Student: The target is a DUF3081 domain-containing protein from Shewanella colwelliana.

Target sequence: METQIKFTKALLAYSRVTHCGEKTARGYQFNDVEVWADFDGYTCYMQSGGVTLTLLFHGKFLLEYDSRDKLKRFIRQLDKLAH

Starting nanobody, numbered sequentially: QVQLVESGGGLAQAGGSLRLSCAASGRTFSLDIMAWFRQPPGKEREFVAAGNRRSGRAYYADSVKGRFTISRDNAKNTVYLQMNSLKPEDTAVYYCAAARLAFEILLGRGVYWGQGTQVTVSS

Predicted structure:
Amino acid sequence: METQIKFTKALLAYSRVTHCGEKTARGYQFNDVEVWADFDGYTCYMQSGGVTLTLLFHGKFLLEYDSRDKLKRFIRQLDKLAH
Amino acid sequence: QVQLVESGGGLAQAGGSLRLSCAASGRTFSLDIMAWFRQPPGKEREFVAAGNRRSGRAYYADSVKGRFTISRDNAKNTVYLQMNSLKPEDTAVYYCAAARLAFEILLGRGVYWGQGTQVTVSS
């Protein structure tokens, strides 16, 4: 399931939220997806429905989730945003 | 418009050192990220190092950690790459890059590039 996440697709989804979303205190919000970055921008975060995706500089990522159903929904959201 | 001009490339022996410079000119006030990439012969361009002028935090590719150091002279609008303990594998054209945001470097969108400087490391 986690192997269905590609770093480039996730980064494109991140970029979409920064362009289409509304500014928040720490980043941007588009529908139920929030994105933000650390102070210097090297680490990017995406959060939706109890799932957090951490995008590390030059291509690695980490996932935090507590159910497979939440992760499945999150992956579908990534796919929609990356298109 | 932004121009990036690299200099300092050349021939080095394995174990030697070189220092690359990248002078930036034009409308650079919003370009917080300066980075170095390299393209080895017959290979794709690859990331080497990045610096953020606001935080001063640097990020390095694993292959160069401990050997290369990125630094910046904001008064001269110039970024440097100090390359120590050079290996033949470091042979490449080295490119300076600049962007507003770090994710732009990763996506390759909105990035300004220099024309490159050749580094050749002989055994």

Tutor: All structures and binding changes here are computational predictions, not measurements.

Student: Does p.Leu106Trp with p.Leu107Lys impair binding to the target?

Tutor: Yes, predicted binding falls sharply. In the binder's CDR3, Leu106 rests against target Phe7, Leu11 and Phe57, and Leu107 against target Leu11 and Leu12. The variant has no reliable pose. Extra bulk or a charge may disrupt this hydrophobic patch, and the starting design remains the baseline.

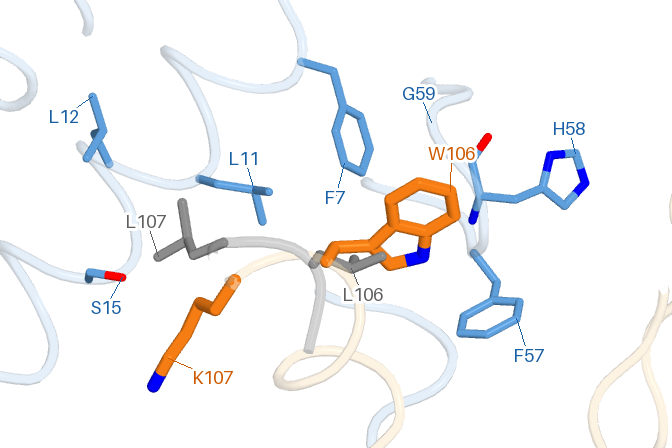
p.Leu106Trp and p.Leu107Lys near target Phe7, Leu11, Leu12 and Phe57, with old side chains gray, new ones orange and target residues blue. Throughout, dashed lines are the polar contacts of just the one model drawn; the description keeps to bonds found in a majority of the models.

Student: I'm tempted to drop p.Ser55Tyr with p.Arg57Pro. Would I miss a better binder?

Tutor: No, drop it; predicted binding is far weaker. In CDR2, Ser55 hydrogen-bonds to target Asp40, while Arg57 forms salt bridges with target Asp38 and Asp40 and a backbone hydrogen bond with target Tyr42. No dependable placement emerges. Tyrosine may crowd the loop, and proline restricts the backbone and lacks an amide hydrogen.

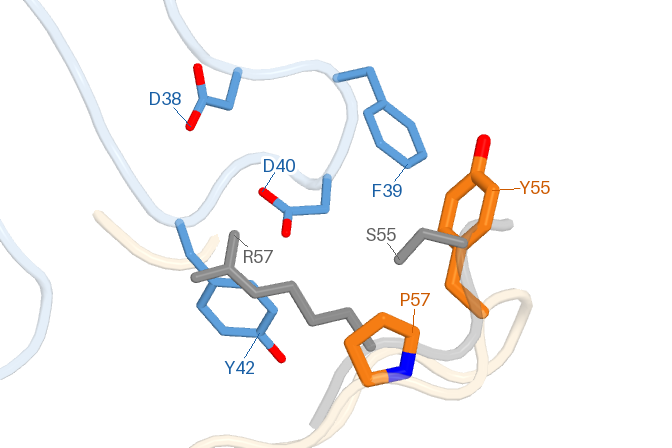
p.Ser55Tyr and p.Arg57Pro beside target Asp38, Phe39, Asp40 and Tyr42.

Student: Is p.Tyr59Phe with p.Leu106Glu bad news for binding?

Tutor: Yes, very bad news in the predictions, and the pose becomes uncertain. Binder Tyr59 lies against target Tyr42, Phe57 and His58, hydrogen-bonding to the last. Phenylalanine lacks its hydroxyl, and glutamate would bring a charge to Leu106's nonpolar site. Either could contribute.

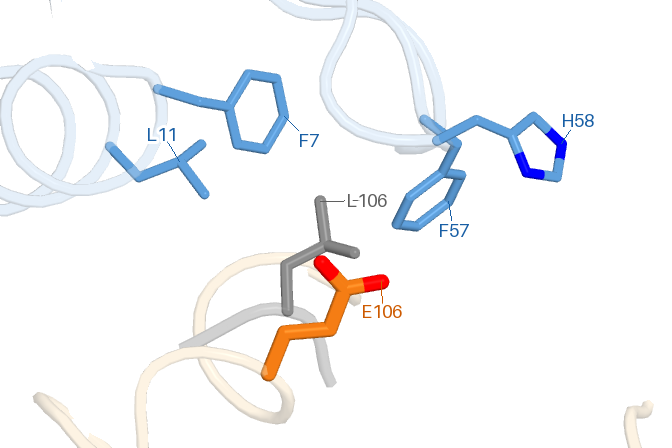
p.Leu106Glu near target Phe7, Leu11 and Phe57.

Student: Does p.Arg54Thr with p.Leu106Phe weaken binding?

Tutor: Yes, the computed loss is large, with no trustworthy pose. Binder Arg54 only grazes target Phe39, so suspicion falls more on Leu106. Phenylalanine is still hydrophobic, which suggests that shape matters there too, though the mutations are not separated.

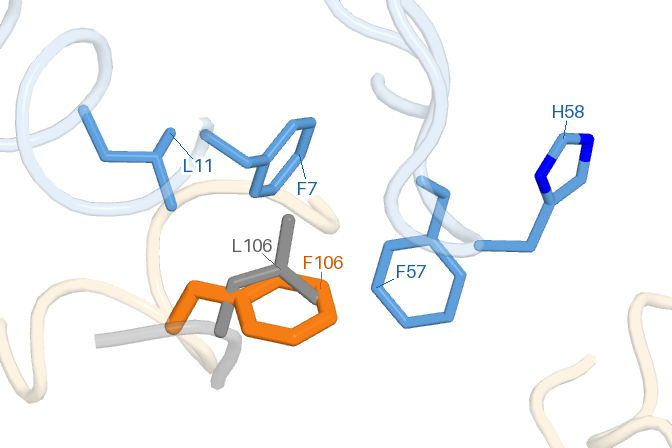
p.Leu106Phe among target Phe7, Leu11 and Phe57.

Student: Would skipping p.Ser55Leu with p.Leu107Asp cost me a better binder?

Tutor: No, expected binding declines steeply, and the complex cannot be modelled with confidence. Leucine cannot make Ser55's side-chain hydrogen bond to target Asp40, and aspartate is an unlikely partner for target Leu11 and Leu12.

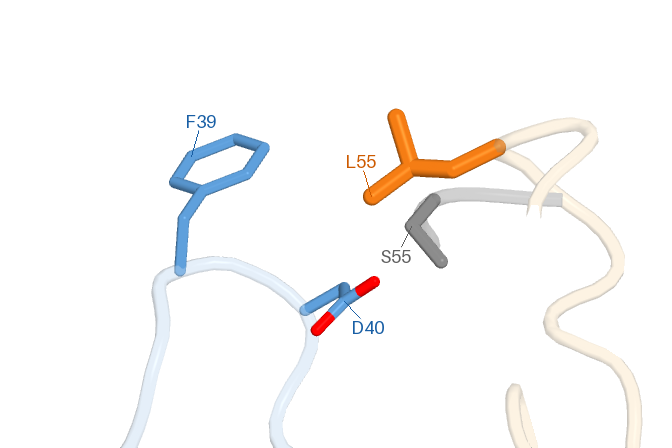
p.Ser55Leu beside target Phe39 and Asp40.

Student: Should I take p.Phe103Leu with p.Arg109Lys as bad news?

Tutor: Yes, predicted binding is weaker. In CDR3, Phe103 sits against Leu11, Tyr14 and Ser15 of a target helix, while Arg109 just brushes target Leu12. The new pose is unresolved, but lysine keeps the charge, so losing the broad aromatic ring seems the likelier cause.

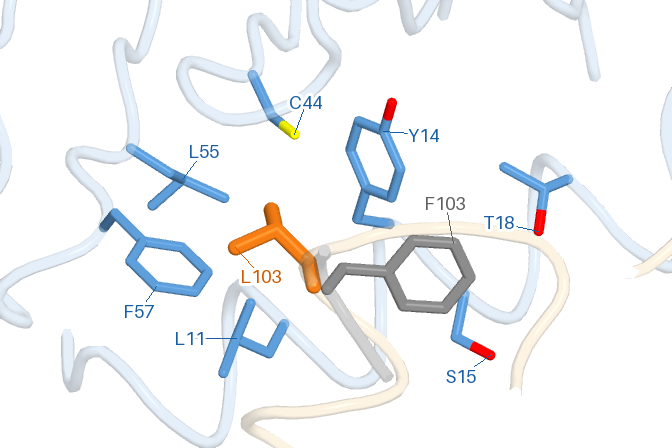
p.Phe103Leu near target Leu11, Tyr14 and Ser15.

Student: Does p.Gly51Gln with p.Arg57Ala impair binding?

Tutor: No, it improves predicted binding and becomes the baseline. Both CDR2 positions keep their backbone hydrogen bonds to target Tyr42, and Ala57 still touches target Asp40. The salt bridges disappear, along with position 57's packing against Tyr42 and some packing by binder Asn52 and Ser55. These contacts don't explain the gain, but they suggest the salt bridges are dispensable here.

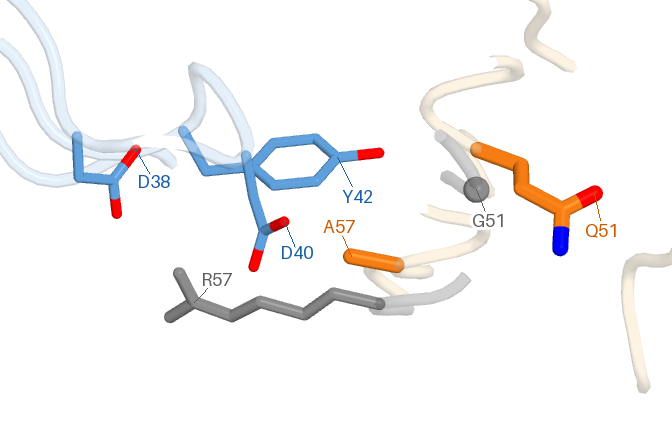
p.Gly51Gln and p.Arg57Ala near target Asp38, Asp40 and Tyr42.

Student: I'm inclined to leave out p.Ser55Met with p.Leu107Lys. Would I lose a better binder?

Tutor: No, it is predicted to bind far worse than the new baseline and has no credible pose. Methionine removes the hydroxyl facing target Asp40, and lysine again puts a charge where the binder meets target Leu11 and Leu12.

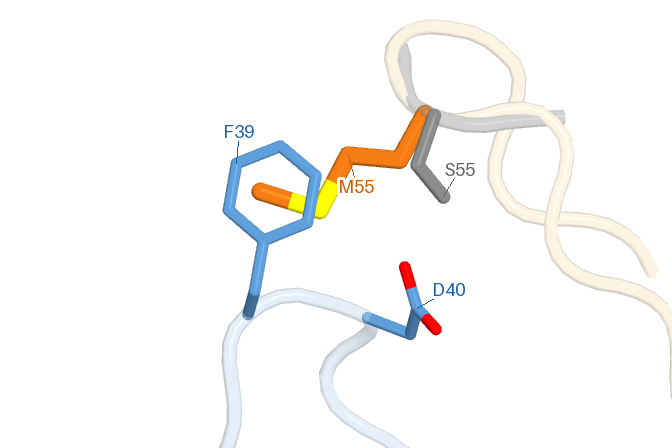
p.Ser55Met beside target Phe39 and Asp40, with the variant laid onto the earlier design's pose.

Student: Is p.Ile33Arg with p.Arg54Leu bad for binding?

Tutor: Yes, the predicted drop is large, and the placement is unclear. Ile33, in CDR1, lightly touches target Tyr42, and binder Arg54 now has no consistent contact. Such sparse contacts explain little, although a long, charged arginine might disturb the region around Tyr42.

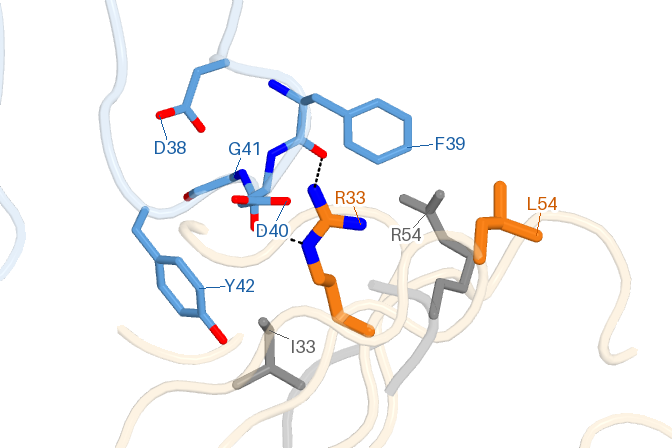
p.Ile33Arg and p.Arg54Leu near target Phe39, Asp40 and Tyr42.

Student: Does binding suffer with p.Asn52Trp and p.Ser55Lys?

Tutor: Yes, heavily, according to the model, which settles on no firm pose. Binder Asn52 hydrogen-bonds to the backbone of target Asp40 and has a backbone hydrogen bond with target Tyr42. Lysine could in principle pair with Asp40, but two large side chains probably overfill a site suited to small polar ones.

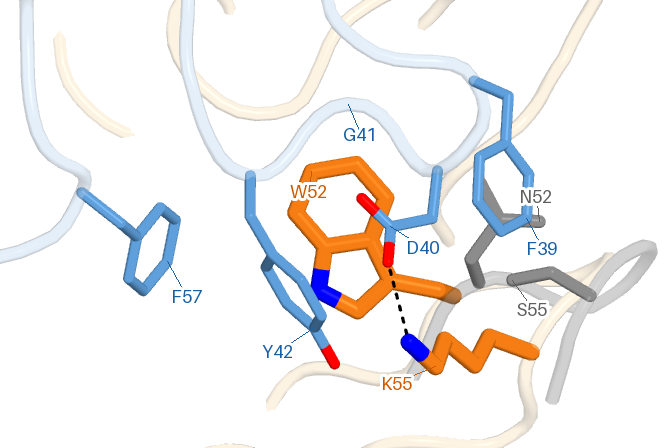
p.Asn52Trp and p.Ser55Lys beside target Phe39, Asp40 and Tyr42.

Student: If I drop p.Arg54Lys with p.Arg109Phe, am I missing a better binder?

Tutor: No, computed binding declines. Binder position 54 makes no lasting contact before or after, and Phe109 loses the arginine's faint touch on target Leu12. The ring finds no steady partner, but so small a contact change doesn't account for the decline.

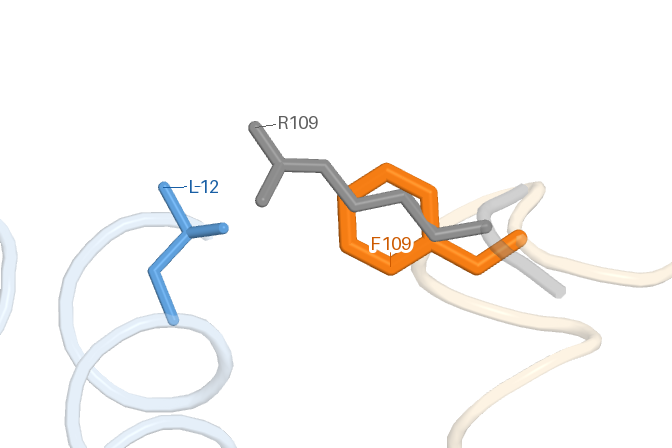
p.Arg109Phe near target Leu12.

Student: Are p.Ile33Ala and p.Ala57Arg bad news together?

Tutor: Yes, predicted binding is much weaker, with no convincing pose. Restoring binder Arg57, which once paired with target Asp38 and Asp40, does not carry this variant. Arginine may fit poorly now that Gln51 is present, or Ile33 may matter more than its glancing contact with target Tyr42 implies.

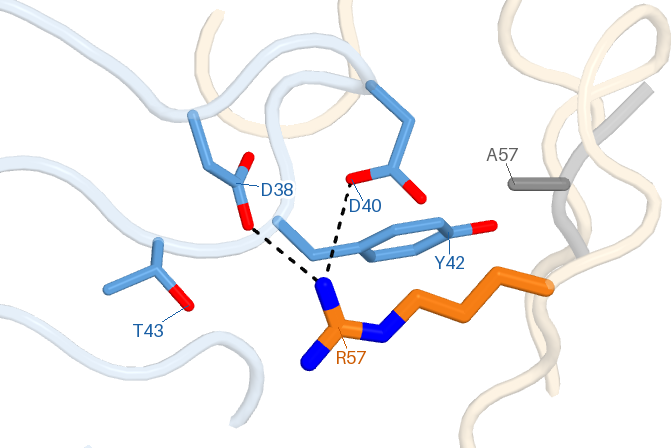
p.Ala57Arg near target Asp38, Asp40 and Tyr42.

Student: Does p.Ser55Gly with p.Arg100Gln impair binding?

Tutor: Yes, severely in the prediction, and the docking is indeterminate. Glycine removes the side chain that meets target Phe39 and Asp40, and may loosen CDR2. Arg100, in CDR3, only skims target Thr18 and His19, but its replacement could also contribute.

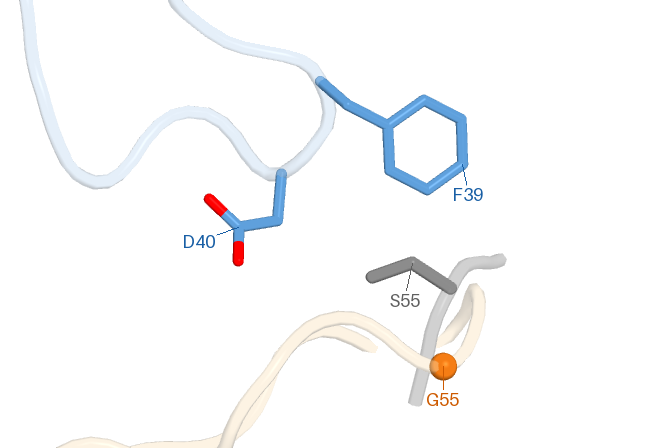
p.Ser55Gly beside target Phe39 and Asp40.

Student: I'm tempted to set aside p.Arg54Lys with p.Arg100Gln. Would I overlook a better binder?

Tutor: No, expected binding falls a long way, again without a secure pose. Binder position 54 keeps its charge and has no regular contact to lose. Since both variants with Gln100 fare so poorly, Arg100's length or charge may matter despite its light contact.

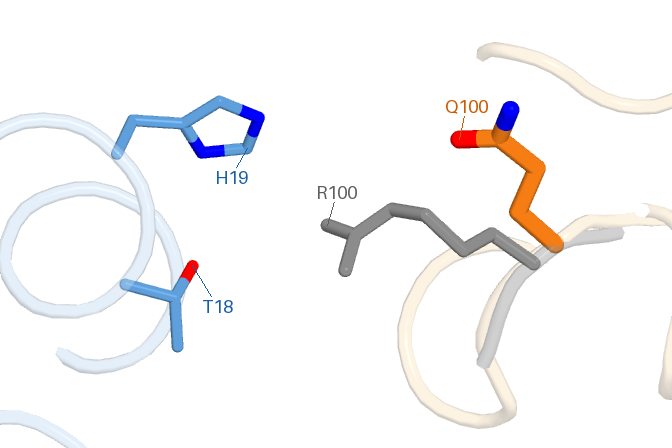
p.Arg100Gln near target Thr18 and His19.

Student: Does p.Phe103Ile with p.Leu107Phe spell trouble for binding?

Tutor: Yes, the modelled loss is large, and no pose is well supported. In the baseline, binder Phe103 meets target Tyr14 and Ser15, and Leu107 meets target Leu11 and Leu12. Both replacements are hydrophobic, so exchanging flat and branched shapes probably spoils the fit.

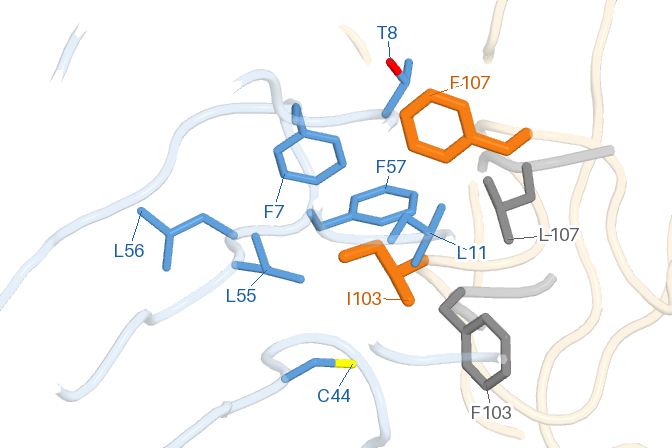
p.Phe103Ile and p.Leu107Phe near target Phe7, Leu11 and Phe57.

Student: Does p.Ser55Thr with p.Glu104Asp weaken binding?

Tutor: No, predicted binding improves greatly, making this the baseline. Thr55 retains a hydroxyl, the hydrogen bond to target Asp40 and the packing against target Phe39. In CDR3, Asp104 grazes target Ser15 and His19, where glutamate had no stable contact. Binder Arg100 gains hydrogen bonds to target Tyr28 and the Thr18 backbone, and binder Leu101 now leans on Thr18.

In exchange, binder Tyr59 loses its hydrogen bond to target His58, Phe103 its packing on target Ser15, and Leu106 its packing on target Leu11. CDR3 seems to settle differently, but neither mutation can take sole credit.

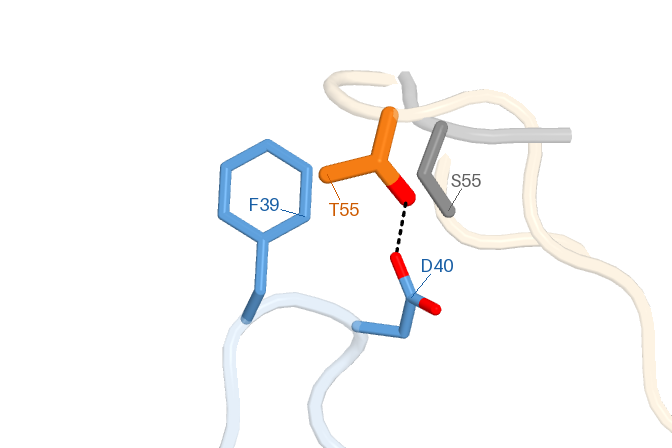
p.Ser55Thr beside target Phe39 and Asp40.

Student: Would dropping p.Tyr59Val with p.Asp104Leu mean missing a better binder?

Tutor: No, predicted binding declines. Val59 still contacts target Tyr42 and Phe57, but Leu104 makes no persistent contact. Binder Ile33 gains packing on target Tyr42 and Phe103 on target Ser15, while Arg100's hydrogen bonds and Leu101's contact vanish. Asp104 may help hold CDR3 in position, though the smaller residue at 59 could also matter.

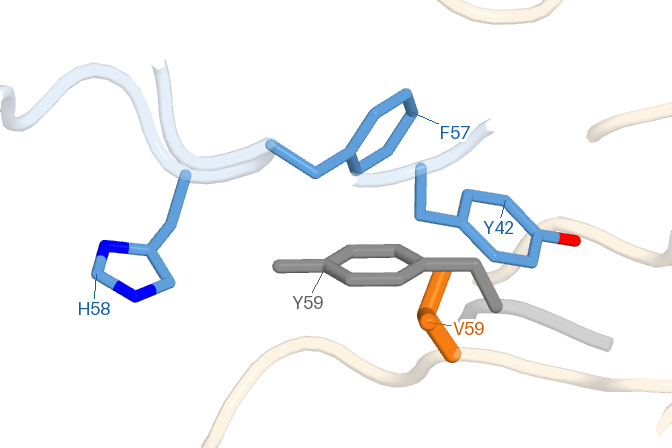
p.Tyr59Val near target Tyr42, Phe57 and His58.

Student: Is p.Asp104Tyr with p.Arg109His bad news for binding?

Tutor: Yes, computed binding is far weaker, and the pose is in doubt. In this baseline, binder Arg109 hydrogen-bonds to target Ser15. The shorter histidine may not reach it, and tyrosine may crowd target Ser15 and His19.

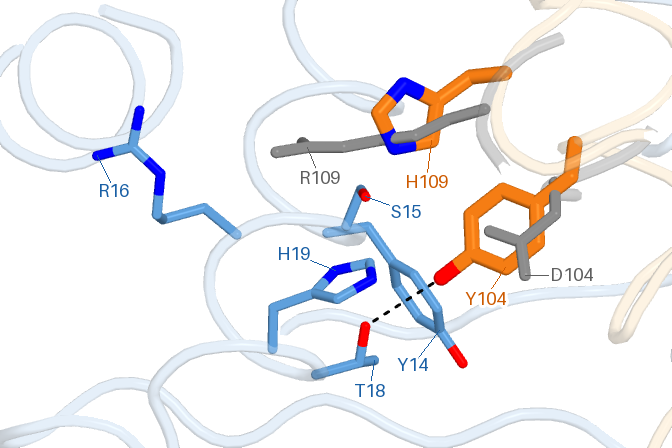
p.Asp104Tyr and p.Arg109His near target Ser15, Thr18 and His19.

Student: Which design comes out best overall?

Tutor: The one carrying p.Gly51Gln, p.Ser55Thr, p.Arg57Ala and p.Glu104Asp. It is predicted to bind far better than the start, with moderate confidence in its interface.

Its sequence is: QVQLVESGGGLAQAGGSLRLSCAASGRTFSLDIMAWFRQPPGKEREFVAAQNRRTGAAYYADSVKGRFTISRDNAKNTVYLQMNSLKPEDTAVYYCAAARLAFDILLGRGVYWGQGTQVTVSS

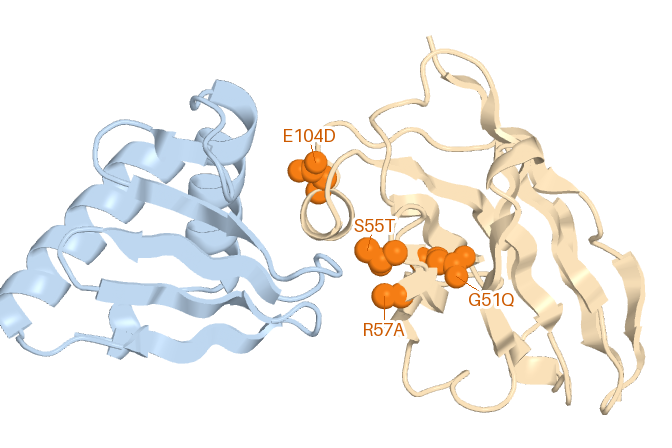
The final complex, with the target pale blue, the binder pale orange and side chains that differ from the start as orange spheres.

Student: What does this target want from a binder?

Tutor: The predictions favor a well-fitted hydrophobic CDR3. Phe103 is central in the final model, contacting target residues that include Phe7, Leu11, Tyr14, Tyr42, Leu55 and Phe57. Leu106 covers target Phe7 and Phe57, and Leu107 covers target Leu11 and Leu12. Binder Phe47, Tyr59 and Ala102 also surround target Phe57.

Along the target loop from Phe39 to Tyr42, they favor backbone hydrogen bonds and compact CDR2 side chains: Asn52, a small hydroxyl-bearing residue at 55, and Ala57 in combination with Gln51. At the polar edge, they favor Arg100 reaching target Thr18 and Tyr28, Arg109 reaching target Ser15, and the short, acidic Asp104.

Because every mutation comes paired, individual preferences remain inferences. Still, the predictions argue against charges or aromatic rings at binder positions 106 and 107, aliphatic replacements for Phe103, bulk at 52 or 55, and giving up the hydroxyl at 55 or the arginine at 100.